# Tuning an antibody against a cyanobacterial DUF309 protein

The target is a DUF309 domain-containing protein from Cyanobacteriota: MDENIGLDLGIEQFNRQDFYACHDTLEAVWLEANPMEKNFYQGILQIAVAHYHLSNHNWRGAVTLLGEGIRRLRNFRPHHRGVDIENLFQTSALLLQDLQAIAPEKLPQWLDQASKEQLAPQIKVESK

The starting heavy (HC) and light (LC) variable domains, each numbered sequentially: VH: QVQLVQSGAEVKKPGSSVKVSCKASGGIFDLYYYSWVRQAPGQGLEWMGSINLILETTNYAQKFQGRVTITADESTSTAYMELSSLRSEDTAVYYCARGLNYSFKHWGQGTLVTVSS VL: DIQMTQSPSSVSASVGDRVTITCRASQGIGLKVNWYQQKPGKAPKLLIYAADTLDSGVPSRFSGSGSGTDFTLTISSLQPEDFATYYCQQSYNGVTFGQGTKVEIK

Predicted complex (target, then binder):
Amino acid sequence: MDENIGLDLGIEQFNRQDFYACHDTLEAVWLEANPMEKNFYQGILQIAVAHYHLSNHNWRGAVTLLGEGIRRLRNFRPHHRGVDIENLFQTSALLLQDLQAIAPEKLPQWLDQASKEQLAPQIKVESK
Amino acid sequence: QVQLVQSGAEVKKPGSSVKVSCKASGGIFDLYYYSWVRQAPGQGLEWMGSINLILETTNYAQKFQGRVTITADESTSTAYMELSSLRSEDTAVYYCARGLNYSFKHWGQGTLVTVSS
Amino acid sequence: DIQMTQSPSSVSASVGDRVTITCRASQGIGLKVNWYQQKPGKAPKLLIYAADTLDSGVPSRFSGSGSGTDFTLTISSLQPEDFATYYCQQSYNGVTFGQGTKVEIK
Repeated sequence: MDENIGLDLGIEQFNRQDFYACHDTLEAVWLEANPMEKNFYQGILQIAVAHYHLSNHNWRGAVTLLGEGIRRLRNFRPHHRGVDIENLFQTSALLLQDLQAIAPEKLPQWLDQASKEQLAPQIKVESK
Repeated sequence: QVQLVQSGAEVKKPGSSVKVSCKASGGIFDLYYYSWVRQAPGQGLEWMGSINLILETTNYAQKFQGRVTITADESTSTAYMELSSLRSEDTAVYYCARGLNYSFKHWGQGTLVTVSS
Repeated sequence: DIQMTQSPSSVSASVGDRVTITCRASQGIGLKVNWYQQKPGKAPKLLIYAADTLDSGVPSRFSGSGSGTDFTLTISSLQPEDFATYYCQQSYNGVTFGQGTKVEIK
């Protein structure tokens, strides 16, 4: 898949909360990416998979992958390939803090409250 | 492309063990569940167990608890299933499968294991 | 273990027919059902996950529905390539497959 087309599609899928599809798209891009870019795509797709696990009430999977994805994106801040990585990094880190502050068995209740009060996660891009 | 390539067919005697490999290419090896599903001739699908590489845990079907061991080697991107104390009813095609959870999106080609005296 | 009971065990149908396969769980499992298609000599292929979500590349004539204990796979207009065996699978606690439903040419 063309790298730019794949990145744009993956972001669109993420922003629609189609996290499984986002993973598939960005993994295809990751497979053909040069070594210096692999962590960029992997970081984003791991955050997407974390949200997928969160929606399935898998607290441990979500926390683990969120932390790993955040770490992989550290060196791509503030912007990379037109993506606002600083925003994604900071919003994901805040979510991780929130998840770590709750008991895992309370996750369904926490998610129900969060969905009533918060916007869905978004990846911001530089536009023209 | 994601590929799961399994080791070749095996013929085994009752009481022995078999270890089937599943080499993954295309994909981030430790982002997934790797599962083993078998199918006896003319029969349905039977889950044996899985390894969750995100959390490094295993989950075995009750029927196979104590006879099956599922492992993975990150350095070779290979998952393994070992089944011990083989019986004739263990004759089956053994599949490995991969997914983000127990939704098995990618499957290996299958490995025929024949248990006969 | 959670038991998954499929019905029917086989169906004879013509191209263009609507085919419905049901799957019943022995306890409530929410939406944690997947559906697979398998052709002879081939590995299963994921069609639907989370009860009603089509996997990428699966034709829109396939659909899934249900929640709790009762789930349905529907093929709205059967095509020649759809003659296969279909399995439901729960993902709520470990994995259990239904016994399969063979869809055959009438």

Every structure and binding effect here is a computer prediction, not a measurement.

## The HC loops and nearby LC positions

Problem: HC Y32N + HC L100Y + LC Y49I, good idea or bad idea for binding?

Solution: Bad idea; predicted binding drops sharply. In the starting design, our first baseline, HC Tyr32 hydrogen-bonds to target His23 and Glu27. HC Leu100 nestles among target Tyr20, His23, Val49 and Tyr52, and LC Tyr49 leans on target Tyr20. The variant has no reliable binding position, and the trial cannot single out one mutation as the cause.

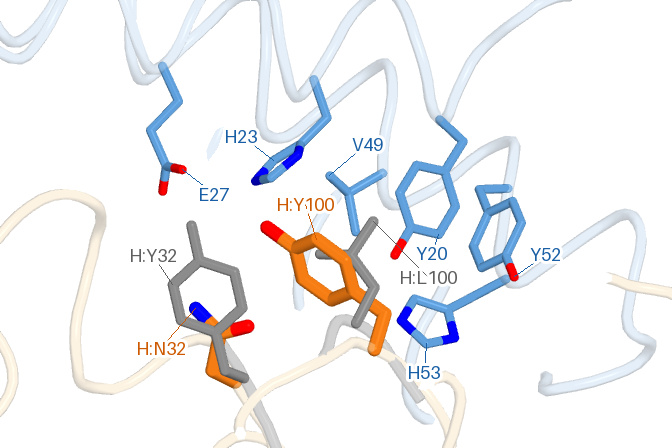
HC L100Y and HC Y32N overlaid on the baseline pose near target Tyr20, His23, Glu27 and Tyr52, with old side chains gray, new ones orange and target residues blue. The close-ups each come from a single predicted structure, whose polar contacts are dashed; the text follows the consensus of the predictions, so the two can differ.

Problem: Would HC K105Y make the binder better?

Solution: Probably not; it looks worse in the prediction. HC Lys105, in CDR-H3, only grazes target Tyr20 and Asp24, yet with tyrosine the placement becomes uncertain. The positive charge may help near that aspartate.

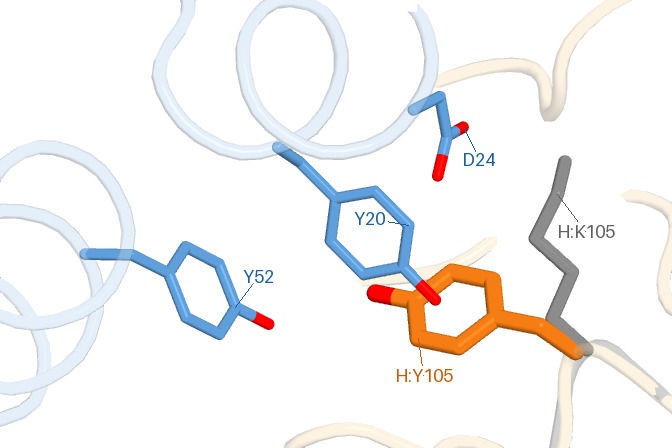
HC K105Y overlaid on the baseline pose, with target Tyr20, Asp24 and Tyr52.

Problem: Hypothetically, would HC L100P make binding worse or better?

Solution: Worse, as modelled. Leucine touches four target residues, while the proline variant finds no convincing fit. Proline has less reach and constrains the backbone, either of which could unsettle CDR-H3.

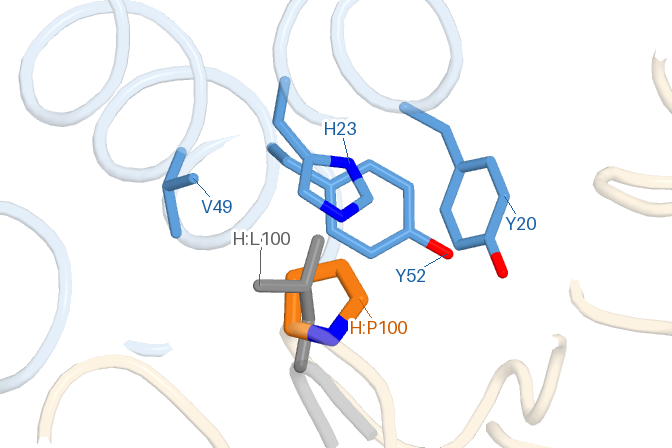
HC L100P with target Tyr20, His23, Val49 and Tyr52.

Problem: Is LC V33L a good idea or a bad one?

Solution: Neither, really. Predicted binding holds steady, and the baseline stays. Neither side chain at this CDR-L1 position keeps in contact with the target.

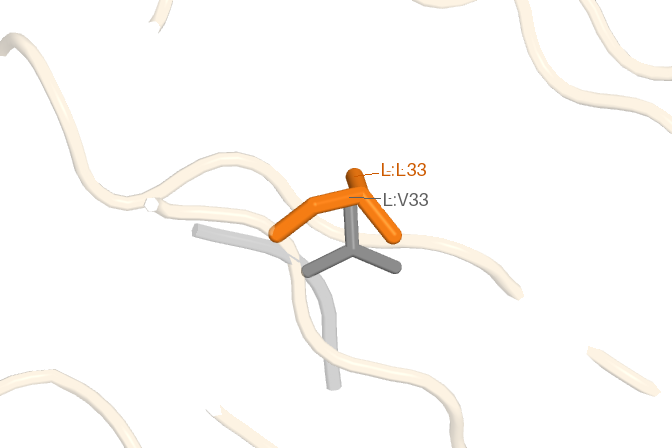
LC V33L, with no target residue near enough to draw.

Problem: Would HC G26D improve the binder?

Solution: Probably not; the computed binding is worse. HC Gly26, in CDR-H1, brushes target Leu31, and the aspartate variant cannot be placed with confidence. A charge beside leucine, or the loss of glycine's flexibility, may be responsible.

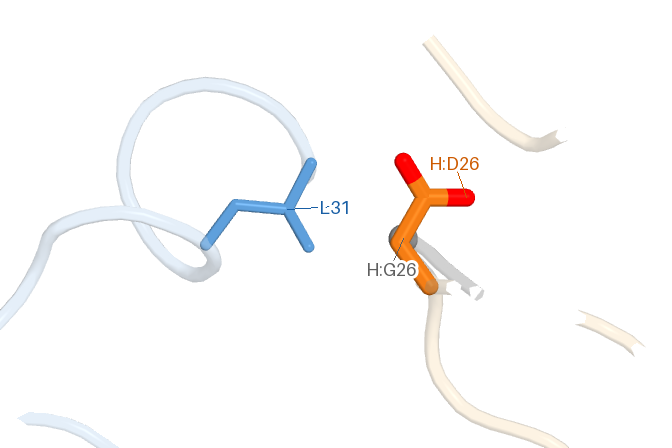
HC G26D beside target Leu31.

Problem: Would HC I28R + LC K32Y + LC S56Y make binding worse or better?

Solution: Much worse, by prediction. HC Ile28 rests against target Trp30, Gln42 and Leu45, and its backbone hydrogen-bonds to target Glu27. LC Lys32 and LC Ser56 just skim target Asn56 and Asp24, respectively. No dependable complex forms. Putting a charge in isoleucine's largely nonpolar site is a plausible cause, but the mutations are not separated.

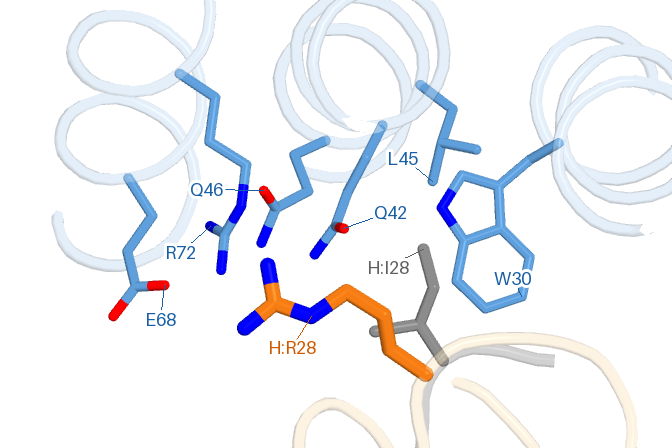
HC I28R overlaid on the baseline pose, with target residues including Trp30, Gln42 and Leu45.

Problem: HC I28S alone, good idea or bad idea?

Solution: Bad idea; predicted affinity falls steeply, and the binding position becomes uncertain. Serine could in principle keep the backbone hydrogen bond, so the likelier loss is isoleucine's hydrophobic bulk against target Trp30 and Leu45.

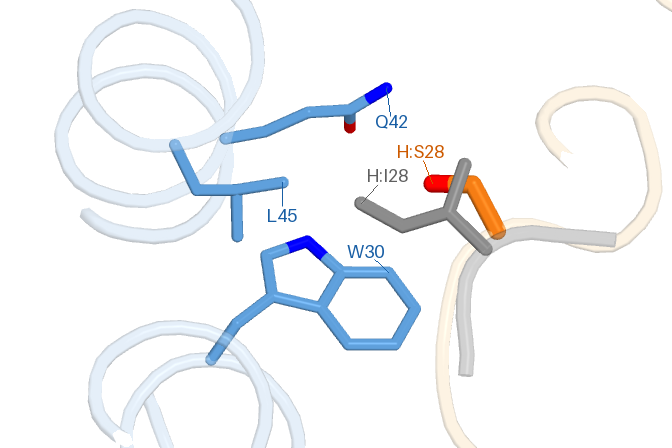
HC I28S overlaid on the baseline pose, with target Trp30, Gln42 and Leu45.

## CDR-L2 and the hydrophobic contacts

Problem: Would LC D52S make the binder better?

Solution: Probably, yes. Predicted binding improves, and this becomes the baseline. The CDR-L2 position has no lasting target contact before or after, so contacts do not explain the gain. Shedding a negative charge might suit a binding site with several acidic residues.

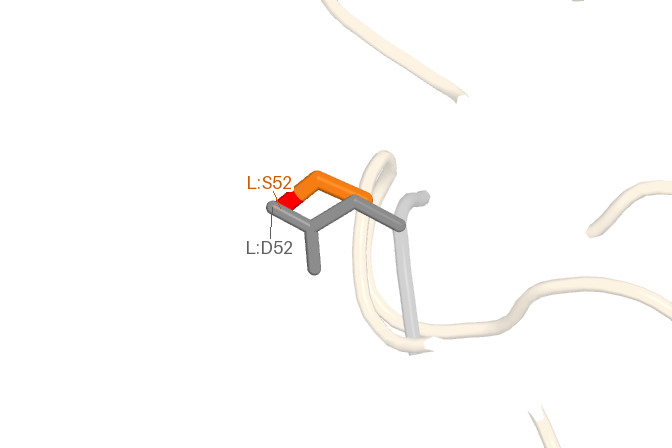
LC D52S, with no target residue within drawing range.

Problem: Hypothetically, would HC L100Y by itself make binding worse or better?

Solution: Far worse, as computed. Leucine's fit among target Tyr20, His23, Val49 and Tyr52 gives way to an uncertain placement, perhaps because the larger, rigid ring does not fit. This mutation could by itself account for the first trial's drop.

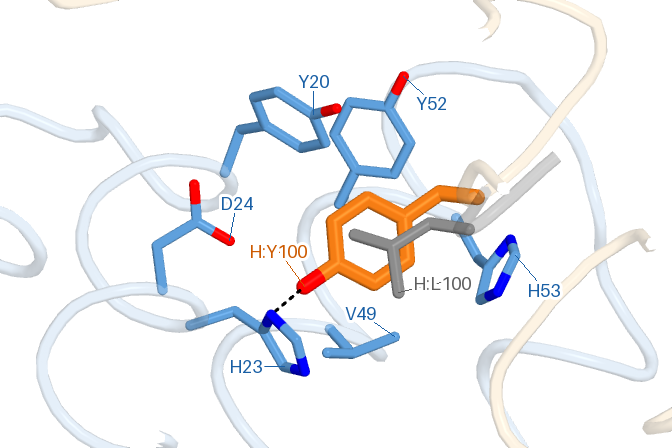
HC L100Y with target Tyr20, His23, Val49 and Tyr52.

Problem: Is HC L100H a good idea or a bad one?

Solution: Bad idea; modelled binding drops heavily, again without a trustworthy complex. Histidine is smaller than tyrosine, but flat and polar. Together with proline, these results suggest that the site prefers a flexible aliphatic side chain of leucine's shape.

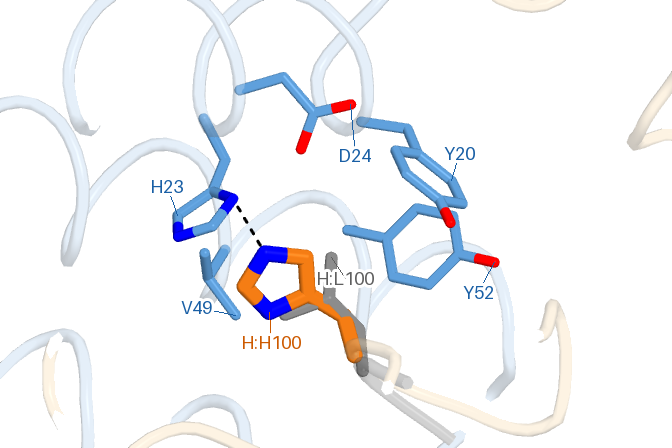
HC L100H with target Tyr20, His23, Val49 and Tyr52.

Problem: Would HC I28N help the binder?

Solution: Probably not; it looks far worse in the prediction, with no settled binding position. Asparagine is closer to isoleucine in size than serine is, yet also fares badly. The patch at target Trp30 and Leu45 seems to need nonpolar character.

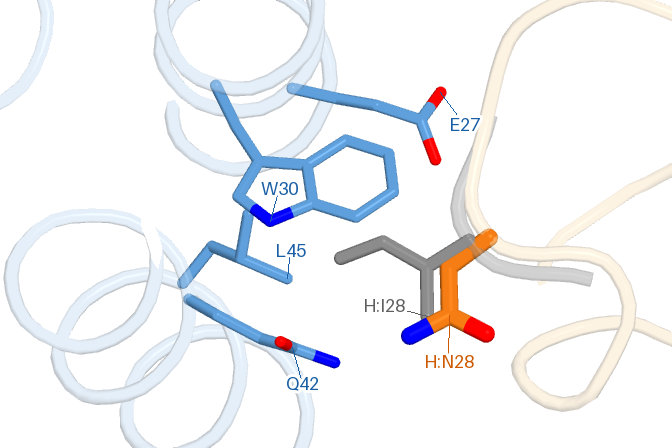
HC I28N with target Glu27, Trp30, Gln42 and Leu45.

## CDR-H2 and CDR-H1

Problem: Would HC T57E make binding worse or better?

Solution: Much better, by prediction, and it becomes the baseline. Threonine at this CDR-H2 position has no stable target contact, whereas the longer, negatively charged glutamate forms a salt bridge with target Arg60. That pairing probably drives the gain, which comes even though HC Lys105 loses its contact with target Tyr20.

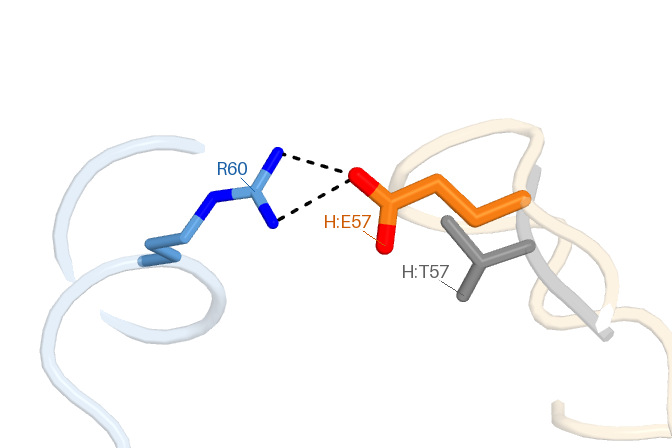
HC T57E with target Arg60.

Problem: HC L31V, good idea or bad idea?

Solution: Bad idea; predicted binding drops a long way. HC Leu31 sits against target Gln46, Val49 and Leu65, but the shorter valine only grazes His23, Leu45, Gln46 and Leu65. HC Asp30 also ends up near target Glu68, a like charge. Looser packing and repulsion may both contribute.

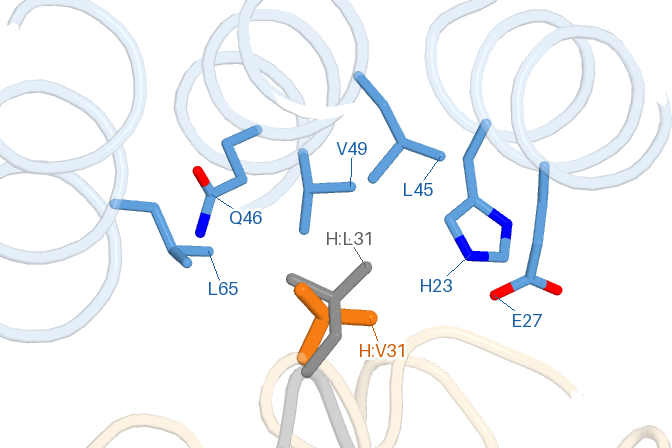
HC L31V with target residues including Gln46, Val49 and Leu65.

Problem: Would HC L31I + HC Y32H + HC S103V make the binder better?

Solution: Probably, yes. Computed binding improves, and all three join the baseline. HC Ile31, one carbon larger than valine, keeps leucine's packing on target Gln46 and Leu65, though not Val49. HC His32 retains tyrosine's hydrogen bond and packing with target His23 but gives up the bond to Glu27. HC Val103 adds a nonpolar contact with target Tyr20, where serine had no steady contact. That could offset the losses, but no mutation can be credited individually.

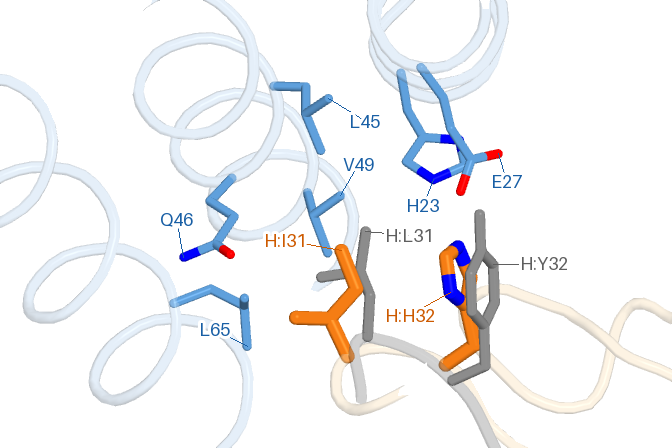
HC L31I and HC Y32H with target residues including His23, Glu27, Gln46 and Leu65.

## Around target Tyr52 and Asn56

Problem: Hypothetically, would HC G27N + HC N101V + HC V103F make binding worse or better?

Solution: Far worse, as modelled. HC Asn27, like glycine, only skims target Glu27 and Trp30. HC Val101 still touches target Tyr52 but cannot make asparagine's hydrogen bond, and the bulkier HC Phe103 still meets target Tyr20. The antibody shifts, losing HC His32's packing on target His23 and a hydrogen bond from LC Lys32 to the backbone of target Asn56. Which mutation causes the shift is unresolved.

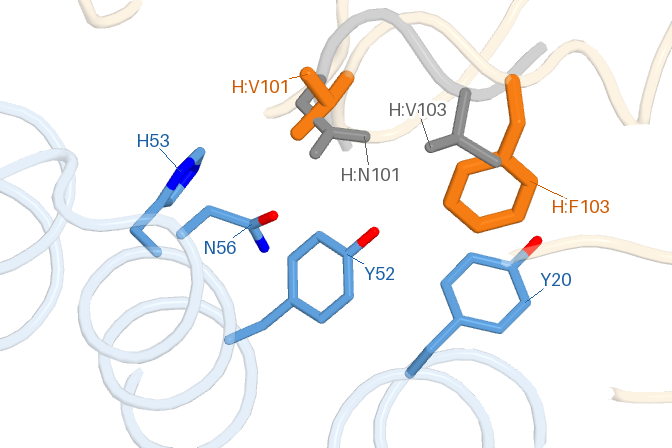
HC N101V and HC V103F with target Tyr20, Tyr52, His53 and Asn56.

Problem: Is LC K32H a good idea or a bad one?

Solution: Neither, really. Predicted affinity is about the same, so the baseline keeps lysine. In CDR-L1, histidine trades the hydrogen bond to target Asn56's backbone for packing against that residue, apparently an even exchange.

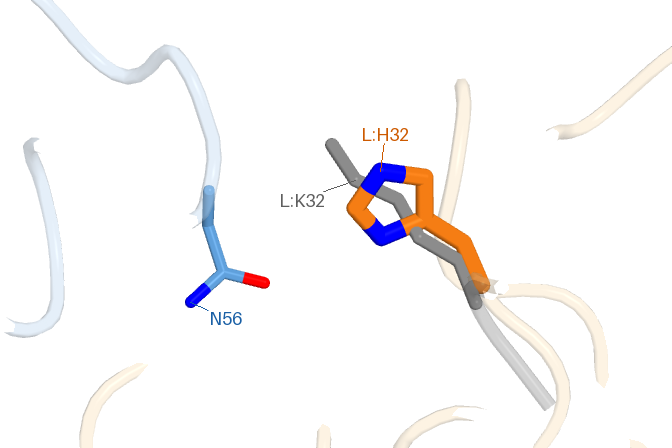
LC K32H with target Asn56.

Problem: Would HC N101D improve the binder?

Solution: Probably not; predicted binding looks unchanged, and asparagine stays. The similarly shaped aspartate preserves both the hydrogen bond and the packing with target Tyr52. HC Leu100 gains a backbone hydrogen bond to target Tyr20, without evident benefit.

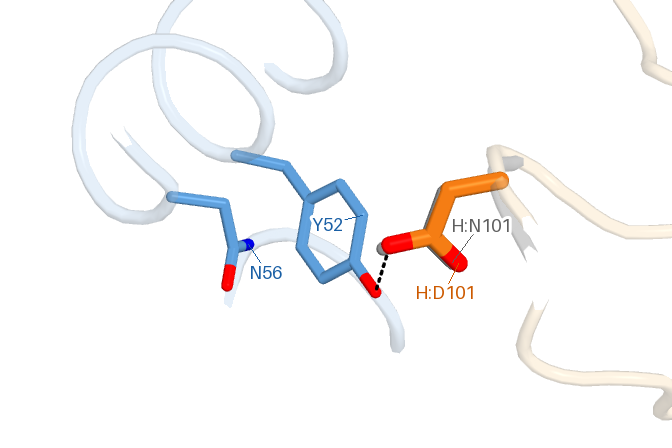
HC N101D with target Tyr52 and Asn56.

## The interface as a whole

The best design carries HC L31I + HC Y32H + HC T57E + HC S103V + LC D52S. It has a confidently modelled interface and is predicted to bind far better than the start.

Its sequences: VH: QVQLVQSGAEVKKPGSSVKVSCKASGGIFDIHYYSWVRQAPGQGLEWMGSINLILEETNYAQKFQGRVTITADESTSTAYMELSSLRSEDTAVYYCARGLNYVFKHWGQGTLVTVSS VL: DIQMTQSPSSVSASVGDRVTITCRASQGIGLKVNWYQQKPGKAPKLLIYAASTLDSGVPSRFSGSGSGTDFTLTISSLQPEDFATYYCQQSYNGVTFGQGTKVEIK

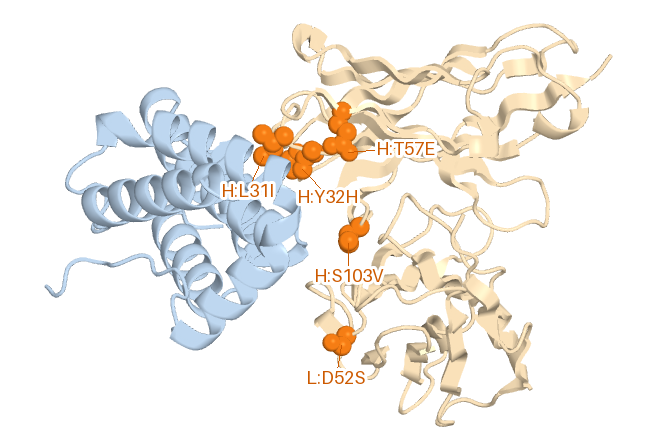
The final complex, with the target pale blue, the binder pale orange and side chains that differ from the start as orange spheres.

The predictions favor well-fitted aliphatic side chains at three sites: HC Ile28 against target Trp30 and Leu45, HC Leu100 among target Tyr20, His23, Val49 and Tyr52, and leucine or isoleucine at HC 31 against target Gln46 and Leu65. HC Val103 and LC Tyr49 also cover target Tyr20, while HC Ile54 and Leu55 lie against target Thr64.

Around this packing, the models favor polar partners: a hydrogen bond from HC 32 to target His23, asparagine or aspartate at HC 101 for target Tyr52, and HC Arg98, never varied, paired with target Glu27. Glutamate at HC 57 gives the largest predicted gain, although its salt bridge to target Arg60 is not among the final model's contacts. Serine is preferred to aspartate at LC 52, for unclear reasons.

The predictions argue against polar residues at HC 28, tyrosine, histidine or proline at HC 100, valine at HC 31, aspartate at HC 26 and tyrosine at HC 105.